Side-chain replacements in a nanobody against an AcrR family regulator

The target is an AcrR family transcriptional regulator from Lactobacillaceae, possibly a single domain of it. Its site is mostly helical, with a few loop residues, and mixes acidic, basic and hydrophobic side chains.

Target sequence: MATTHRKRGAELEAAILKAAWEVMQQTGYDQMTMADIARAAHTNKNTIYRRWDTKFEVISEAGKHYFETHPDLIKFAVPNTGNLRADLIALMTLPLPAVQAMGIHNLKALALDMFPRVSSVKFDFMNDNYFQRFLNDILINADKRGDLKTPPAEIPAAAKGQPTLLMLSYVLSERPYDAAAVVSLVDDILLPVLTR

Starting nanobody: EVQLVESGGGLVQPGGSLRLSCAASGFLISLYLMSWVRQAPGKGLEWIGRIMAEGNKDYNPSLKSLVTISRDNSKNTLYLQMNSLRAEDTATYYCATRIYLGFDHYKYYWGQGTTVTVSS

Structure prediction before any mutation:
């Protein structure tokens, strides 16, 4: 009984998340509603509200579900190629599948919905994210190779915060974020700032 | 910091009405699901109802005829209107919320409660 109930619940959740992702693609994040998701998933709003309180929550979980079912699109691991430039390019490339799947406009709309929510609980968005975690490991490995002039712990926080800030700049301004942008950001900003 | 502060409790006669308030700070109630819960002396928690971010409301069926949940987003305040009060409605009343932080992470907040006593 309990095992069967969990199985049906998980299938319903996946169907709702898939429907939500498709509605976002068709309607746009800012225009979509929980009613639109319910209609697309052939269910009612109350069924959705039992699991997720807001469209922000539904779409965040739908994104997680999308990439879990498309593992070839993203390799979520710390870059460690033996070359600092290549590792930084790989780091700044990690967002590209999300930009391609959502579009920069939907990504901006999602970010604008996120900021009031995370600000309410004083979440340290700038320092508690995968850019910061992966960059720290990249710098530790580069230091072991002798590629840095400054020990990783002594590199200024403002310099280490640039990956997050640069990505936000592109998202909020809806600037095209593509492979050429990644190379320019690494060569013009990240390498100079991190290797001083 | 997130805070929820209930007020408006007190002594009321049977058949009377009372409106409780929940003043929220540190977050915008318009962005989150907000709930009312009560606990009668010596009893467990009883869910009263909720208002979703989009404004939809959902109530405990056994209490639906007695209560109305509302909010004023400009004052960041949640309300519980109670009518036709009975002795069994004597309880401590709490407002609560949960805040989604991403990837199945939630943080839960409760007020300290306000006490309603229904007595002659």

Every judgement of binding here comes from a prediction, and the structures too are computed rather than measured. Residues are numbered sequentially along each chain, not by an antibody scheme. Each mutant is made from, and compared with, the best design so far, called the working design.

The first mutant carries N56D in the nanobody's CDR2, and predicted affinity increases. The asparagine only grazes target K45 and Y49, whereas the similarly sized aspartate forms a salt bridge with K45. Charge pairing probably explains the gain, although binder D104 also picks up a salt bridge with target R51. N56D is kept.

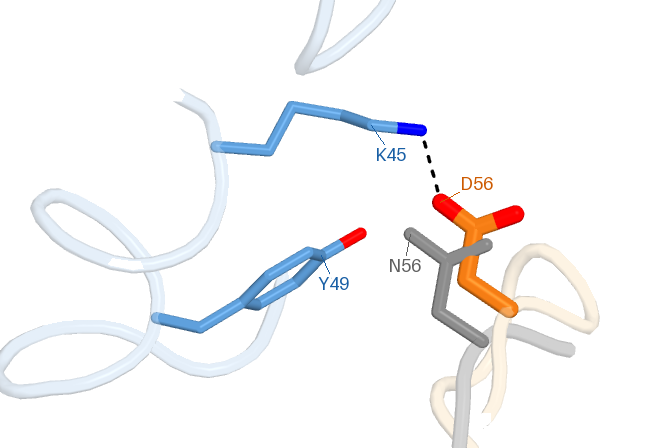
N56D beside target K45 and Y49, with the old side chain in gray, the new one in orange and target residues in blue. Dashes in these pictures mark polar contacts in a single prediction; the description keeps to bonds found in a majority of the models.

E54K, also in CDR2, ranks far lower. The glutamate lies against target M34 and hydrogen bonds to its backbone and to target Y49. Lysine reverses the charge and cannot accept hydrogen bonds, a plausible cause, but the mutant cannot be placed reliably on the target.

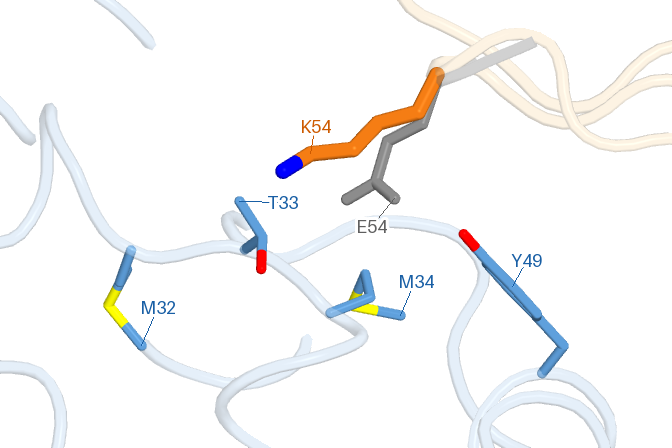
E54K laid onto the earlier design's pose, with target M32, T33, M34 and Y49.

With D104H in CDR3, predicted affinity is essentially unchanged. Histidine gives up the salt bridge to target R51 and a backbone hydrogen bond to target E61, but it also removes a negative charge from beside E61. These effects may cancel. The working design retains D104.

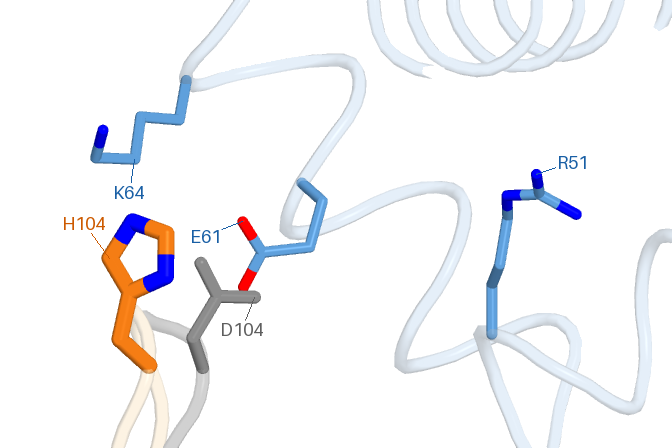
D104H with target R51, E61 and K64.

Y106F in CDR3 makes the modelled interface deteriorate sharply. The tyrosine rests against target E57 and hydrogen bonds to it. Phenylalanine lacks only the hydroxyl, yet no dependable binding mode emerges, which suggests that this polar group matters.

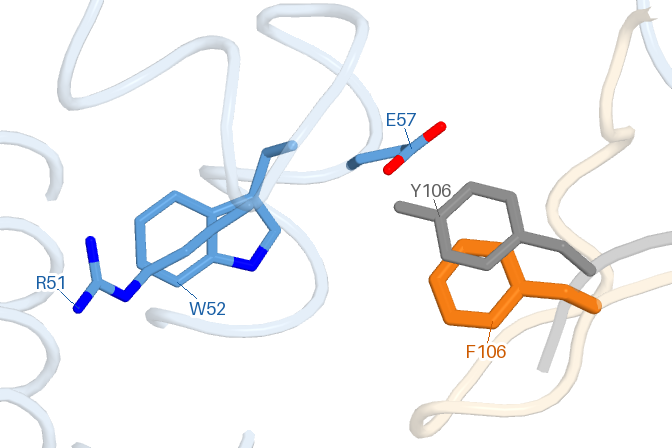
Y106F with target R51, W52 and E57.

The CDR1 replacement L33R increases predicted affinity greatly. Leucine sits against target D53 without offering its charge a partner. Arginine preserves that packing and adds a salt bridge, the likely source of the gain. Nearby, binder M52 now reaches D53, and binder D56 hydrogen bonds to target Y49. L33R joins N56D in the working design.

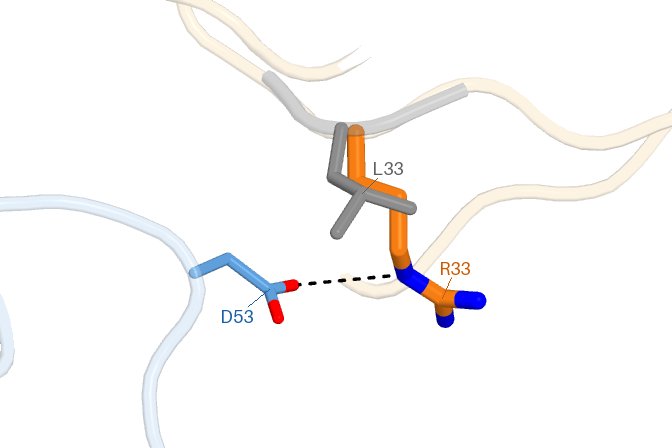
L33R with target D53.

A mutant combining L28P in CDR1 with Y100F and Y106S in CDR3 ranks far lower. Position 28 is peripheral before and after. F100 still lies against target F56, E57 and S60 but loses the hydrogen bond to E61, while S106 lets go of E57. Losing two bonds to acidic residues may be the cause, though the replacements are not separated here.

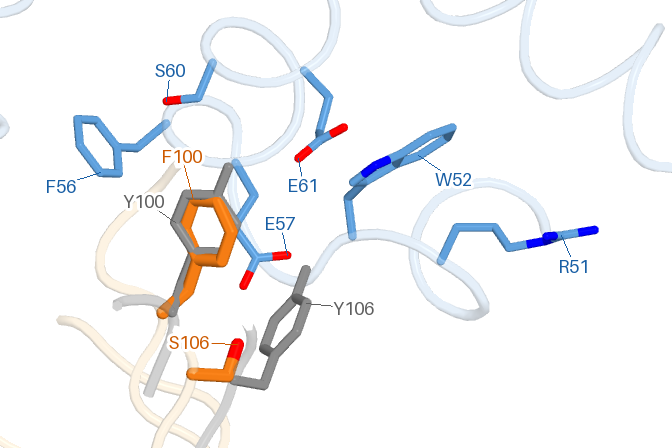
Y100F and Y106S with target R51, W52, F56, E57, S60 and E61.

When M52H in CDR2 accompanies I99L and D104W in CDR3, predicted affinity decreases steeply. Locally the changes look reasonable: H52 adds a hydrogen bond to target D53, L99 still meets target V121, and W104 settles against target G63 and K64. However, the nanobody shifts, breaking its R33 salt bridge and the bond from its E54 to the target backbone. The new contacts apparently fail to compensate.

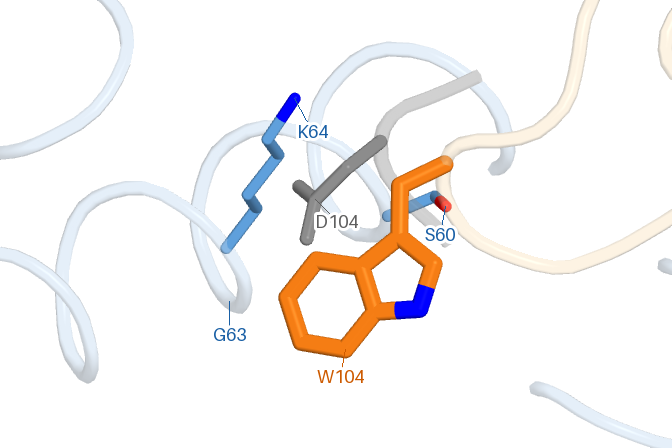
D104W with target S60, G63 and K64, the old binder laid onto the new pose.

R98Q, Y100F and F103Y, all in CDR3, together rank far lower. Neutral Q98 forfeits the salt bridge to target D53, F100 again lacks the bond to target E61, and Y103 finds no lasting partner. The binder moves, and its R33 salt bridge goes too. Leaving D53 without either charge partner is probably costly.

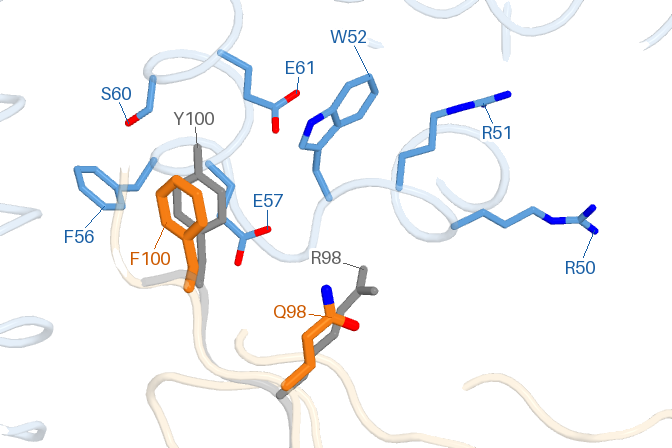
Y100F and R98Q with target R50, R51, W52, F56, E57, S60 and E61.

With D56Y in CDR2 plus F103N and Y106Q in CDR3, the modelled interface deteriorates. Y56 covers target K45 and Y49 but cannot form aspartate's salt bridge, and Q106 does not hold target E57. N103 gains a hydrogen bond to target E61, seemingly too little to offset these losses and a shift in the binder's position.

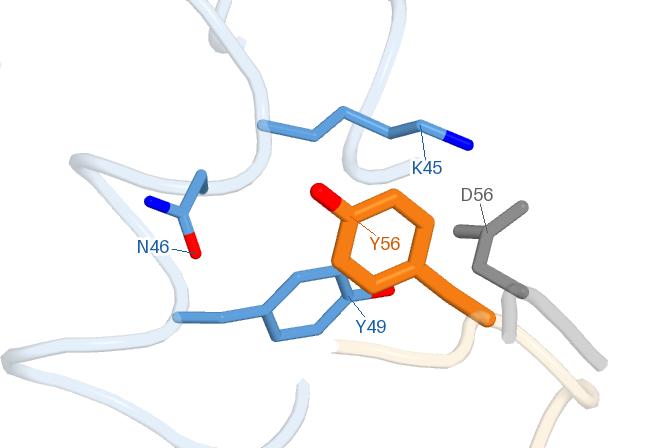
D56Y with target K45, N46 and Y49.

Y100L alone decreases predicted affinity markedly. The tyrosine spans target F56, E57 and S60 and hydrogen bonds to E61, while leucine touches only E57. The backbone bond from binder D104 to E61 also disappears. This stretch of helix appears to favor a broad ring with a polar tip.

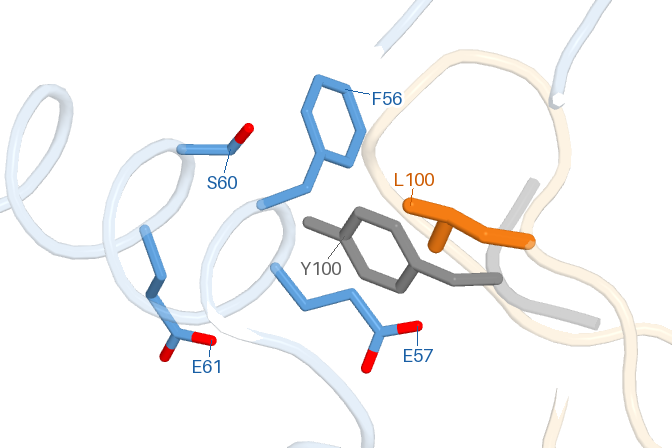
Y100L with target F56, E57, S60 and E61.

Y106S by itself ranks lower. Serine has a hydroxyl but is presumably too short to bring it to target E57, and both the packing and the hydrogen bond vanish. Binder R98 forms a salt bridge with E57 instead, which may soften the loss. Why serine fares less badly than phenylalanine remains uncertain.

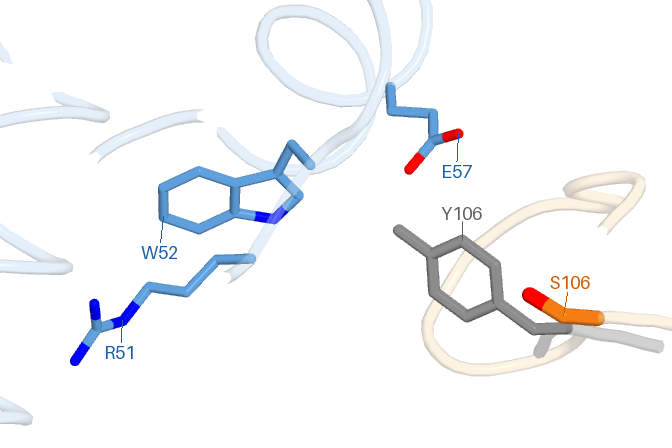
Y106S with target R51, W52 and E57.

Combining R33Y, R98K and Y106S makes the modelled interface deteriorate severely. Both arginines that pair with target D53 are replaced, along with the tyrosine that holds target E57. Those losses could explain the result, but the mutant's placement is too uncertain to show whether lysine can stand in for arginine.

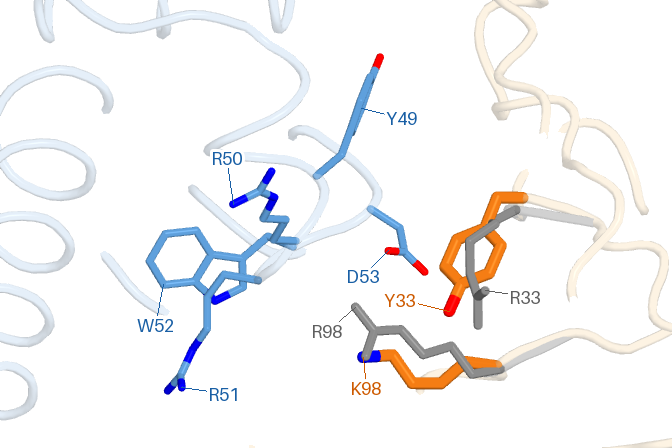
R98K and R33Y laid onto the earlier design's pose, with target Y49, R50, R51, W52 and D53.

R50F, in the binder's CDR2, ranks far lower. The arginine hydrogen bonds to target N46, whereas phenylalanine merely brushes target Y49. The effects spread: binder E54 loses its hold on target M34, and binder L31 no longer packs against target R117.

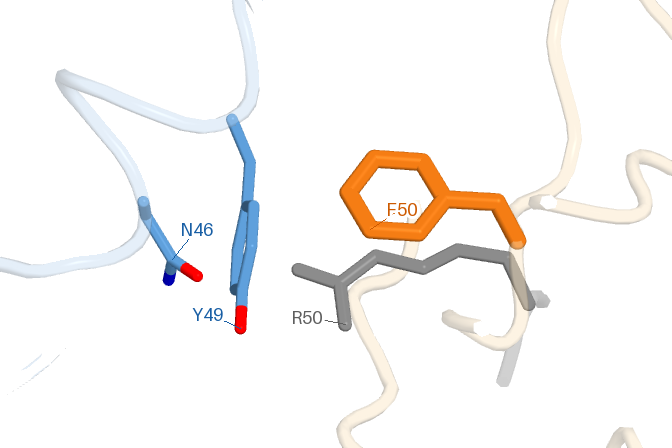
Binder R50F with target N46 and Y49.

At the same position, R50S leaves predicted affinity about level and is not adopted. Serine also loses the bond to target N46, so that bond seems dispensable. By inference, phenylalanine's penalty comes from what a bulky, rigid ring does to its surroundings. Comparing two replacements helps distinguish a lost contact from an added obstacle.

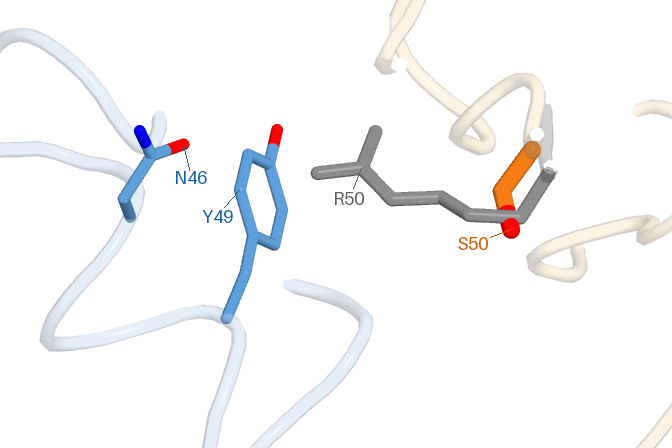
Binder R50S with target N46 and Y49.

For L31R in CDR1 with F103W and Y106I in CDR3, predicted affinity decreases. R31 gains a salt bridge with target D113 but sits near the like-charged target R117. W103 adds contacts with target S60 and K64, while I106 loses target E57. The result fits the other replacements of Y106, although it cannot be assigned to that position alone.

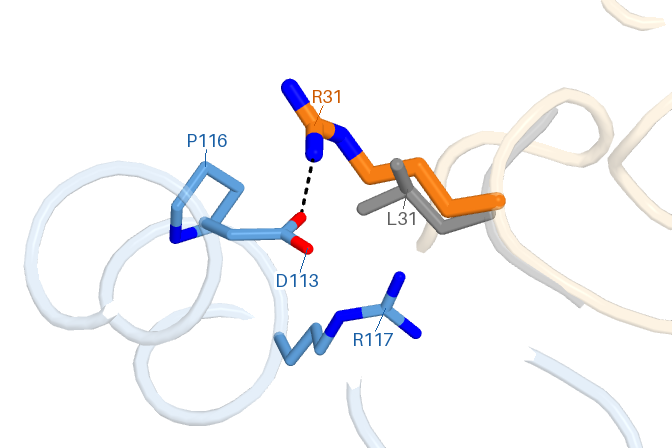
L31R with target D113, P116 and R117.

With E54D in CDR2 and L101Y and F103S in CDR3, the modelled interface improves. The shorter D54 keeps its charge and hydrogen bonds to target Y49 instead of the M34 backbone. Y101 lies against target S120 where leucine met V121, and S103 makes a backbone hydrogen bond to target E61. Binder R98 also gains a bond to the Y49 backbone, while binder D56 loses its hydrogen bond to that residue. No single replacement can be credited, and all three are kept.

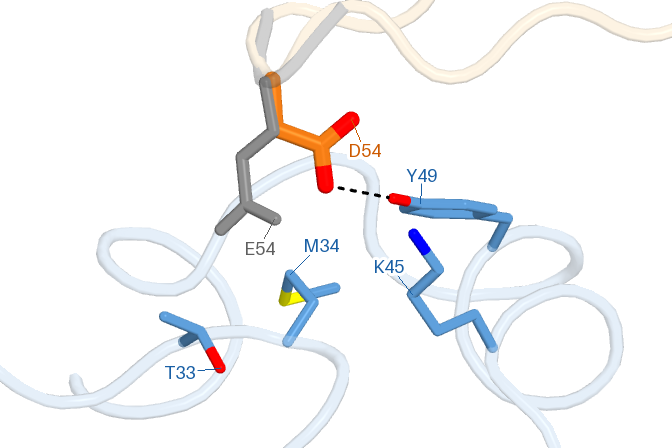
E54D with target T33, M34, K45 and Y49.

The best design overall carries L33R, E54D, N56D, L101Y and F103S. It ranks far higher than the start, and its interface is predicted with confidence.

Final sequence: EVQLVESGGGLVQPGGSLRLSCAASGFLISLYRMSWVRQAPGKGLEWIGRIMADGDKDYNPSLKSLVTISRDNSKNTLYLQMNSLRAEDTATYYCATRIYYGSDHYKYYWGQGTTVTVSS

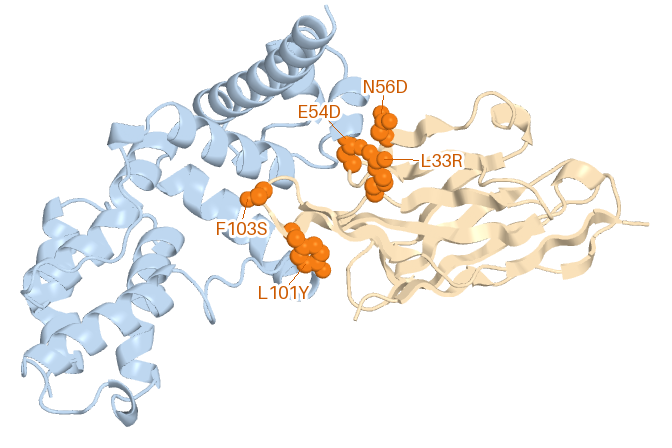
The final complex, with the target in pale blue, the binder in pale orange and side chains that differ from the start as orange spheres.

Against this target, the predictions favor matched charges: arginines at binder positions 33 and 98 around target D53, and aspartate at binder 56 facing target K45. They favor tyrosines at binder 100 and 106, whose rings pack against the helix while their hydroxyls reach target E61 and E57. An acidic residue suits binder 54, near target M34 and Y49, and binder L31 and M52 supply packing against target P116 and R117, and Y49 and D53, respectively.

There is some latitude, since the binder tolerates serine at 50 and histidine at 104. The predictions argue against lysine at 54, phenylalanine at 50, replacing either Y100 or Y106, and combinations that add local contacts while moving the nanobody off its salt bridges.